The target is the PTS system galactitol-specific transporter subunit IIA from Lactobacillales.

Target sequence: MVYVVVNDADETVNDYQSAIRFAGKALLEVNNIKSDYIQACIDREVDFPTGLSLASGQGVAMPHGNSDFVTEDSVSVVRLSKPVAFGLMEDKNQKVDVTLVFNLALSSGKQHIAVLRKVIALFQDDVFIKKCQKNSVEEVASDIKAKLDS

Starting minibinder sequence: MKYSKEEYRKVVRKAFKFILIDDDDEDFEYSKDEIIELVRIKRELEMLVEEYGDEFLEDLLEIFEKKLNKVLSR

The two are predicted to dock like this:
Amino acid sequence: MVYVVVNDADETVNDYQSAIRFAGKALLEVNNIKSDYIQACIDREVDFPTGLSLASGQGVAMPHGNSDFVTEDSVSVVRLSKPVAFGLMEDKNQKVDVTLVFNLALSSGKQHIAVLRKVIALFQDDVFIKKCQKNSVEEVASDIKAKLDS
Amino acid sequence: MKYSKEEYRKVVRKAFKFILIDDDDEDFEYSKDEIIELVRIKRELEMLVEEYGDEFLEDLLEIFEKKLNKVLSR
Repeated sequence: MVYVVVNDADETVNDYQSAIRFAGKALLEVNNIKSDYIQACIDREVDFPTGLSLASGQGVAMPHGNSDFVTEDSVSVVRLSKPVAFGLMEDKNQKVDVTLVFNLALSSGKQHIAVLRKVIALFQDDVFIKKCQKNSVEEVASDIKAKLDS
Repeated sequence: MKYSKEEYRKVVRKAFKFILIDDDDEDFEYSKDEIIELVRIKRELEMLVEEYGDEFLEDLLEIFEKKLNKVLSR
């Protein structure tokens, strides 16, 4: 089973580094990651950015890092108060305006690939992604967890 | 390094494009040219896994292969 948390960031979270730190802080607080995981995600994002523009027009990112720093499989979702630029997945020198961050913390276990596949599949469901932006954080966390646990 | 980080990023995005296609509809079909390109992308992913060896690429290749094998078995 995967741990899912959703949080709203305020306007002080205004670049990709602070967005990743905000996402990872929620996982560190429950001991689901080691402290080095957050910087590992930031470092990887420099060369291998995760920004995507979905069919809905929504910008998302899925920062992730080395599984060695992950204690429990988790997804920390951040709803940004204003769009934040992330590097574009296919070209780090281009940007995409992201409003929804999925920080993936996946350990090297048998369930890890299934969780990754399901997270990627969420992005094809534009009705669901719009709900993620608009509904209560508690409802969104429950809905995401239900999709990832199915 | 045989494959640059730029090539890594482009191949990963091509893989995501395929993985993100909702093709569960019984009437959905890929053209012959699309199938040829998907097989090429699979080979590019395999070569990237050999070159970089990171966990994300290995997972992405497995996800891509499972979906492609389903397509090829139709």

Every structure and outcome here is a computed prediction, and none comes from an experiment.

The first variant pairs I19Y with F56T, which is predicted to hurt binding badly. In the starting design, our baseline, binder I19 rests on target I120, and binder F56 lies against target H64 and L116. The variant has no reliable pose. Losing the ring at 56 and crowding position 19 are both plausible causes.

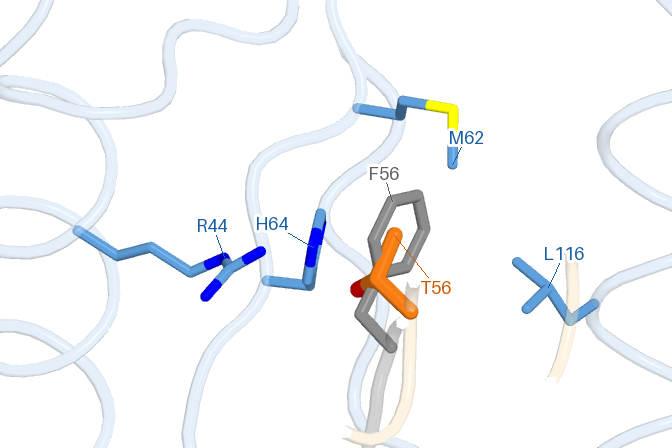
F56T laid onto the earlier design's pose near target R44, M62, H64 and L116, with the old side chain gray, the new one orange and target residues blue. Here and below, any dashes link polar atoms that lie close in one sampled model; the text goes by what most predictions agree on, which may be fewer bonds.

Once K5Q and R9Y are in the sequence, affinity is expected to be much lower. On the binder's first helix, K5 forms a salt bridge with target D47 and touches F48, while R9 hydrogen bonds to the D47 backbone and lies against target E90 and K92. The variant cannot be placed with confidence, perhaps because both positive charges are gone from beside acidic target residues.

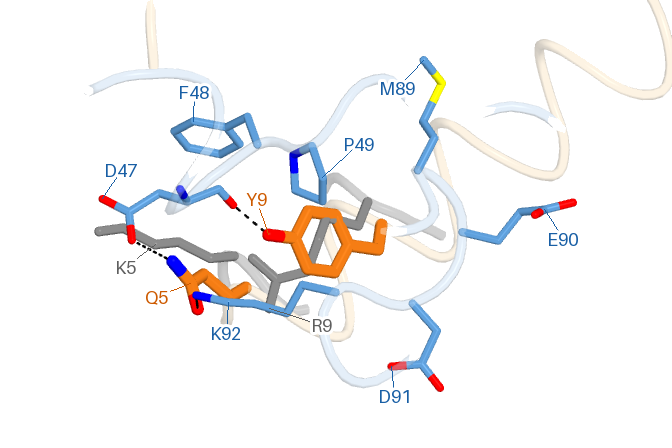
R9Y and K5Q near target D47, F48, E90 and K92.

L20V with F56P may leave the binder far weaker than the baseline, according to the model. Binder L20 normally covers target I120 and F123, and valine has less reach. Proline removes the ring at 56 and may distort the third helix. Without a dependable pose, these remain inferences from chemistry.

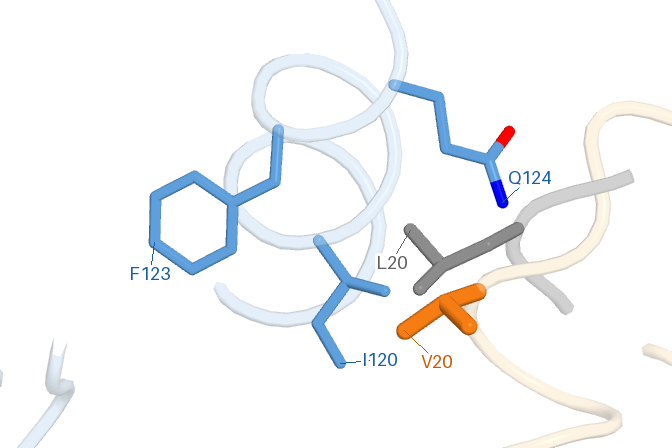
L20V near target I120, F123 and Q124.

With R13G and E62V, the modelled binder holds the target more firmly. Binder R13 lies on target L52 and M89 and forms a salt bridge with E90. Glycine gives up nearly all of this, but binder K17 takes over the bridge. V62 keeps the glutamate's contact with target I113, and a nonpolar side chain probably suits that isoleucine better. Binder L20 loses target I120, and binder E55 loses its bond to the target S67 backbone. Neither mutation can be credited alone, and both enter the baseline.

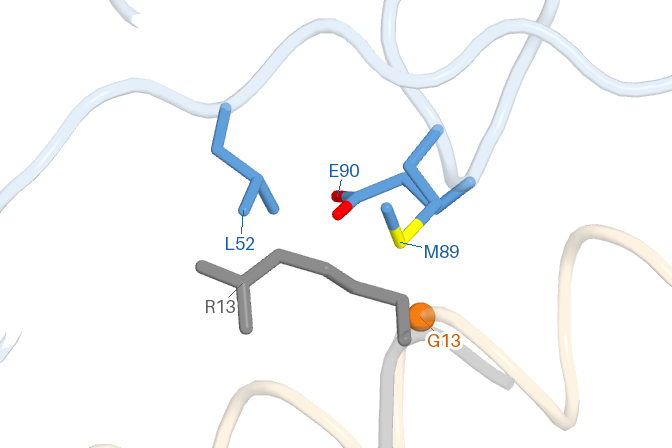
R13G near target L52, M89 and E90.

K5V with R9W appears strongly detrimental to predicted binding. Binder V5 only grazes target D47 and K92, with no salt bridge. W9 lies along target E90, D91 and K92 but lacks the arginine's hydrogen bond to the D47 backbone. The added bulk does not seem to replace those polar links.

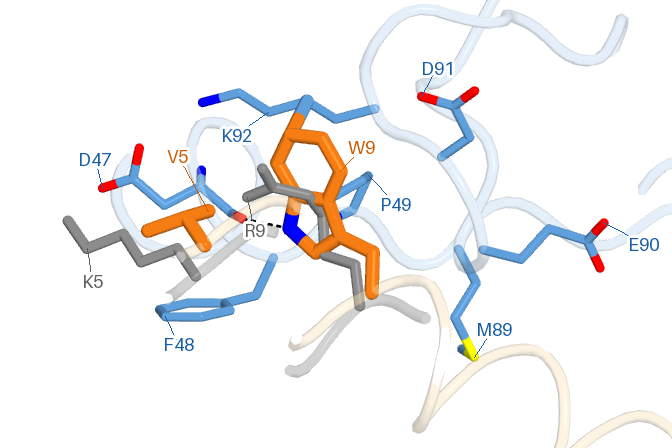
R9W and K5V near target D47, F48, E90, D91 and K92.

After F16W and I19G, computed binding deteriorates sharply. Binder F16 sits in a hydrophobic patch formed by target L52, M62, M89 and I120, and tryptophan keeps these while adding L116 and F123. Binder G19 hardly meets target I120 and lacks the backbone hydrogen bond that I19 makes to target Q124 in the baseline. The larger ring may fit poorly despite its reach, or glycine may loosen the end of the helix.

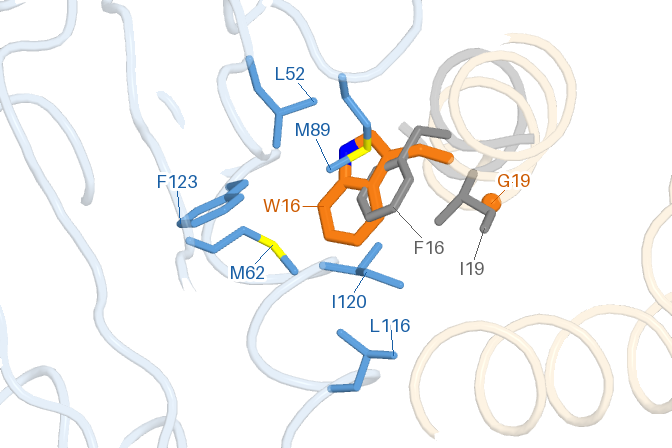
F16W and I19G near target L52, M62, M89, L116, I120 and F123.

The next variant, D59G with K66F, is predicted neither to help nor to hurt binding. Binder D59 hydrogen bonds to target H112 and rests on I113 and L116, and glycine keeps only a faint touch. F66 removes a positive charge from beside target R117 but makes little contact itself. Losses may be offset by that relief and by new packing, including binder I19 and I63 on target I120. The baseline stays.

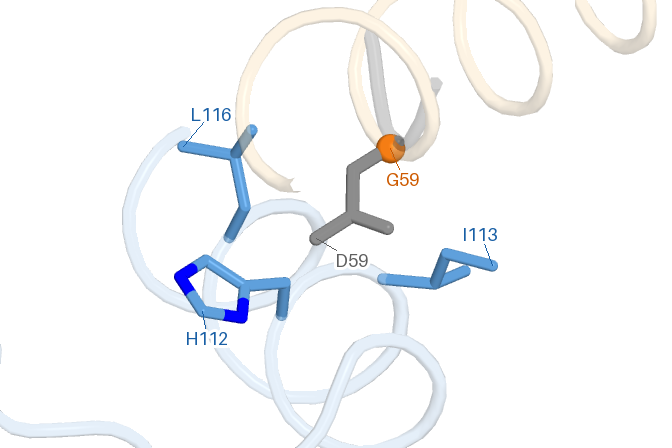
D59G near target H112, I113 and L116.

With Y8V and R9M in place, expected affinity is much lower. Binder Y8 hydrogen bonds to target R44 and leans on F48, whereas valine makes no lasting contact. Binder M9 settles on target F48 and M89 but cannot donate the arginine's hydrogen bond to the D47 backbone. The loss of polar anchors likely outweighs the new nonpolar contact.

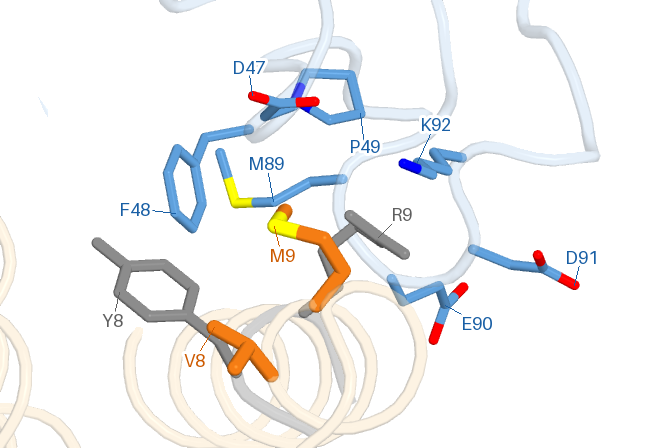
R9M and Y8V near target D47, F48, M89 and E90.

F16V with I63F may make the binder less potent than the baseline, by prediction. Binder V16 still reaches target L52 and M89 but falls short of M62 and I120. On the third helix, F63 keeps target R117 and trades L116 for I120. Binder I19 and L20 also close onto target I120, apparently without making up for an underfilled patch at 16.

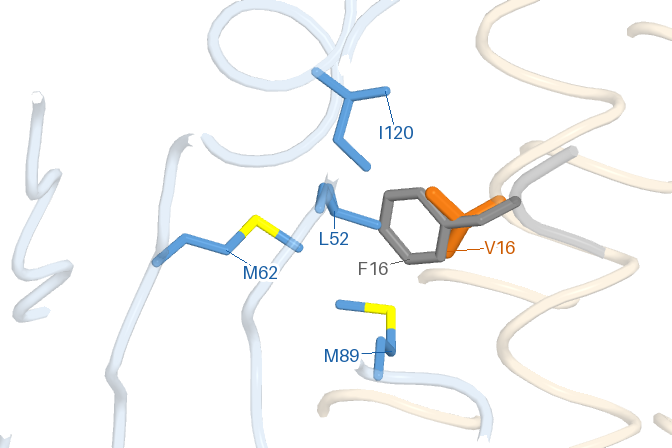
F16V near target L52, M62, M89 and I120.

With V12L and F56Y, the binder holds the target far less firmly in the model. Binder L12 touches target M89 just as valine does, and Y56 keeps target H64 and L116 while adding M62. The contacts do not explain the drop. Both mutations add bulk, so a tight fit at either site is one possibility.

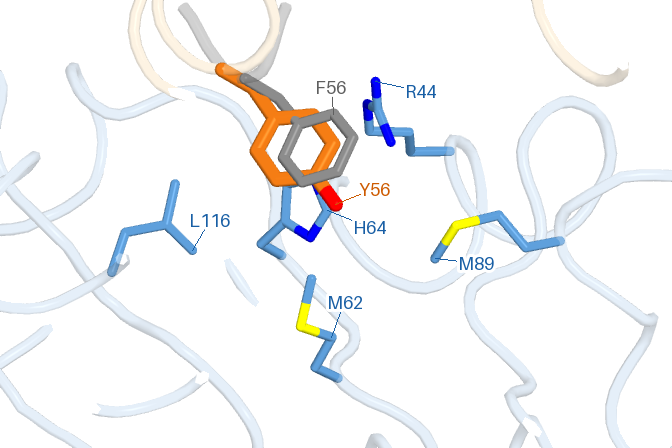
F56Y near target R44, M62, H64, M89 and L116.

F16G with E55K appears detrimental to computed binding. Glycine at binder position 16 abandons the hydrophobic patch altogether. Binder K55 gives up the glutamate's hydrogen bond to target S67 and lies against target S108 and H112 instead. The emptied patch is a likely cost, though the lost bond may contribute.

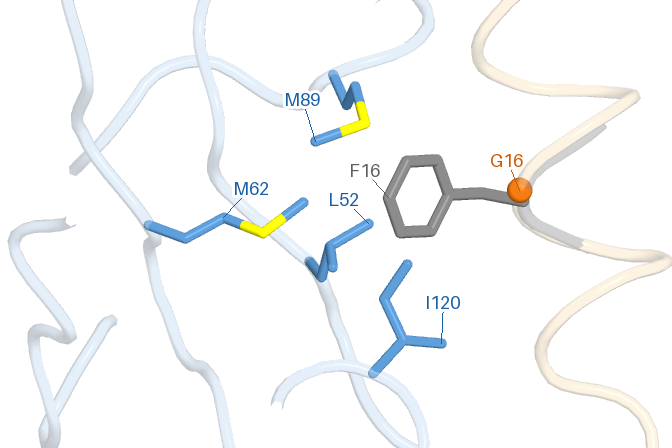
F16G near target L52, M62, M89 and I120.

Predicted binding after F56T and I63W deteriorates severely. In the baseline, both binder residues touch target L116, with F56 also on H64 and I63 on R117. No trustworthy pose emerges. This matches the earlier variant containing F56T and suggests that threonine cannot stand in for the ring, although each time another mutation comes with it.

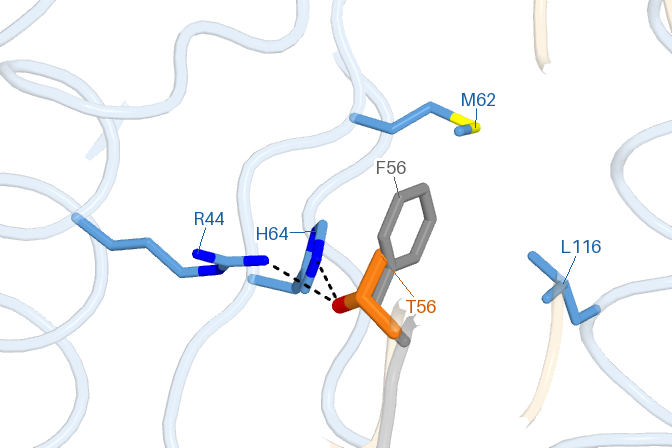
F56T near target R44, M62, H64 and L116.

For K17R with F56R, the calculation indicates that binding suffers. Binder R17 preserves the salt bridge to target E90. Binder R56 keeps target H64 but leaves L116 and brings its positive charge close to target R44. Repulsion and lost hydrophobic contact make position 56 the likelier cause.

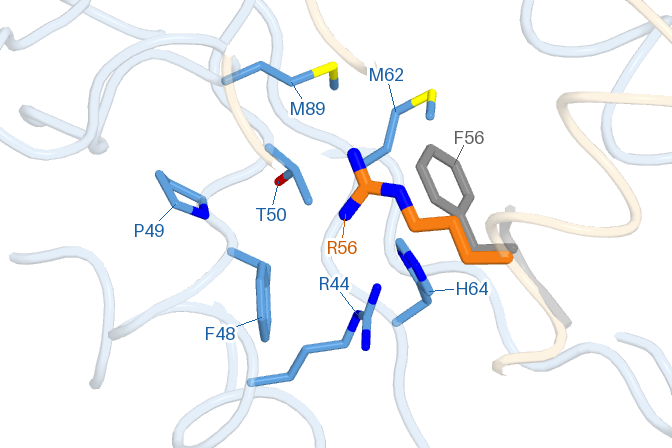
F56R near target R44, F48, M62 and H64.

Once K5M and Y52R are introduced, predicted affinity is lower. Binder M5 still touches target F48 but loses the salt bridge to D47, and binder R9 picks one up without rescuing the variant. On the second helix, binder Y52 only brushes target F48, and arginine makes no stable contact there. The missing lysine may matter, but so may an effect of R52 on the binder's own fold.

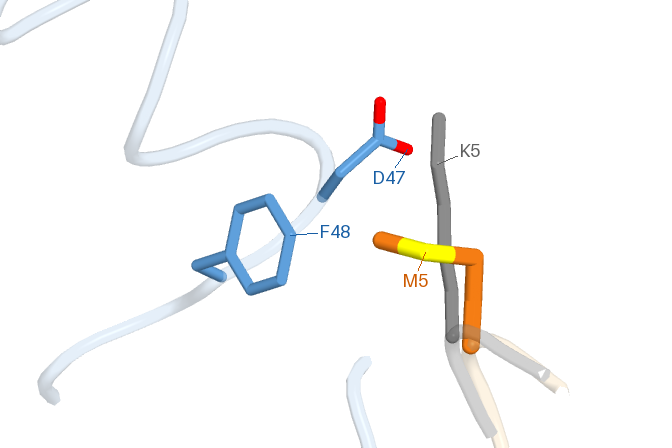
K5M near target D47 and F48.

I19A with D59S is predicted to make the binder more potent than the baseline. Binder A19 keeps the backbone hydrogen bond to target Q124 and now rests on I120. Binder S59 lets go of target L116, but keeps the hydrogen bond to H112 and adds one to the I113 backbone. Binder F16 gains target L116, L20 gains F123, and I21 forms a backbone bond to Q124. Smaller side chains may let the helices sit closer. Both mutations join the baseline, their separate effects unknown.

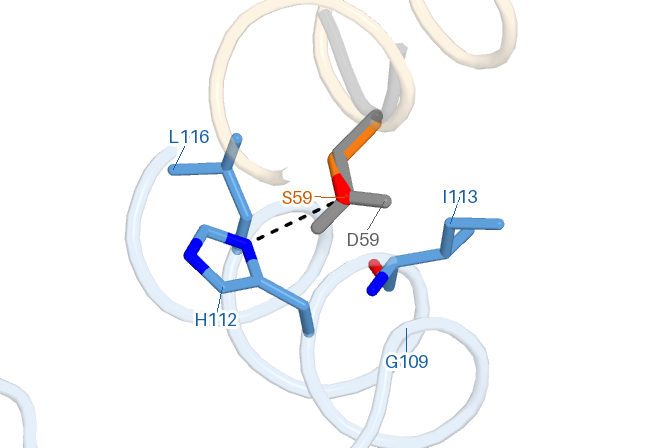
D59S near target G109, H112, I113 and L116.

With R9H and S59Q, the binder's modelled hold on the target is much weaker. Binder H9 still hydrogen bonds to the target D47 backbone and adds a bond to M89, so that D47 bond alone seems insufficient; arginine's length or charge may matter. Binder Q59 keeps target H112 but loses the I113 backbone bond. Binder F16 also slips off target L116, consistent with a longer residue at 59 holding the surfaces apart.

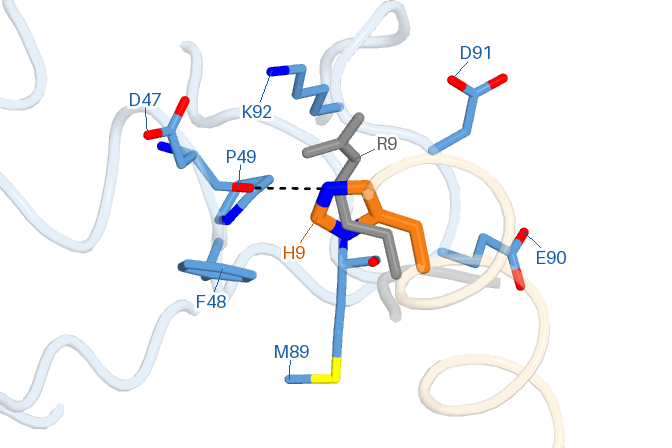
R9H near target D47, F48, M89, E90 and K92.

F16M with V39I appears inconsequential for predicted binding. Binder M16 covers target L52, M62, M89 and I120, missing only L116, while binder position 39 has no persistent target contact with either residue. A flexible hydrophobic side chain of similar size seems able to replace the ring. The baseline is kept.

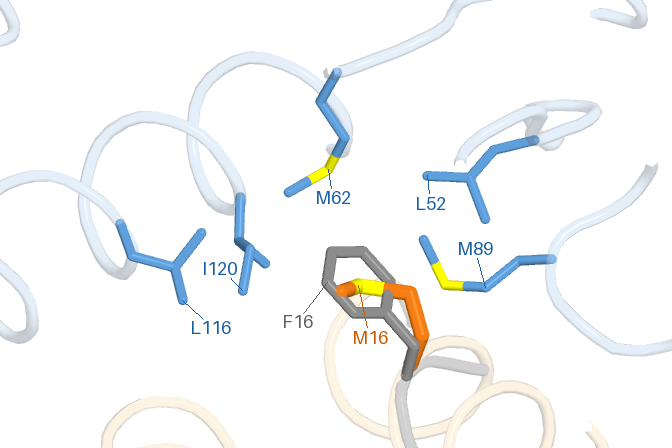
F16M near target L52, M62, M89, L116 and I120.

After E26P and E46K, computed binding remains comparable. Binder position 26 is in a loop and 46 is on the second helix, and neither engages the target before or after. Some contacts elsewhere fade, including binder F16 with target L116, to no clear effect. Neither mutation is carried forward.

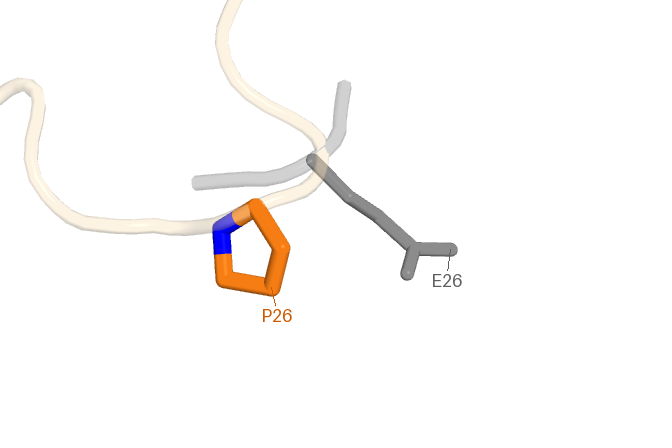
E26P, with no target residue close enough to be drawn.

The best design overall carries R13G, I19A, D59S and E62V. It has a confidently modelled interface and is predicted to bind far better than the starting design.

Final sequence: MKYSKEEYRKVVGKAFKFALIDDDDEDFEYSKDEIIELVRIKRELEMLVEEYGDEFLESLLVIFEKKLNKVLSR

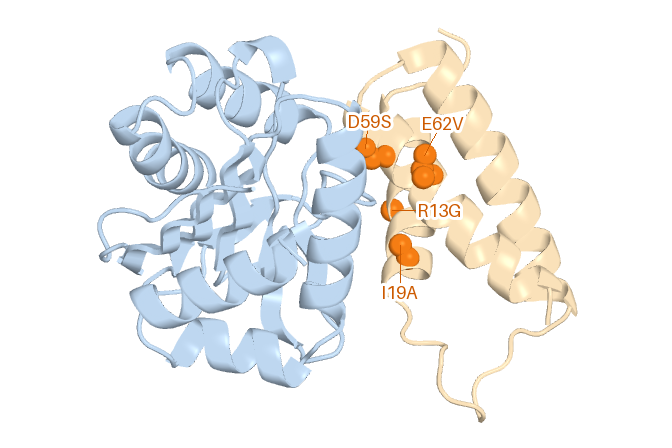
The final complex, with the target pale blue, the binder pale orange and side chains that differ from the start shown as orange spheres.

The predictions favor a binder whose first and third helices cover the target's hydrophobic surface. Binder position 16 suits phenylalanine or methionine against target L52, M62, M89 and I120, while variants with valine, glycine or tryptophan there fare worse. Position 56 favors phenylalanine against target M62, H64 and L116, as every variant replacing it loses ground, even with tyrosine. Binder V12, L20 and I63 complete this nonpolar face. At the polar edge, the predictions favor keeping binder K5 and R9 beside target D47, and Y8 beside target R44.

The favored changes are toward smaller side chains: alanine at binder 19 against target I120, serine at 59 bonding to target H112 and I113, valine at 62 on target I113, and glycine at 13, with binder K17 bridging to target E90. Because mutations always come in pairs, these preferences are inferred. The predictions argue against removing the positive charges near target D47, placing one near target R44, emptying the hydrophobic patch, or adding bulk at binder positions 12, 19, 59 and 63.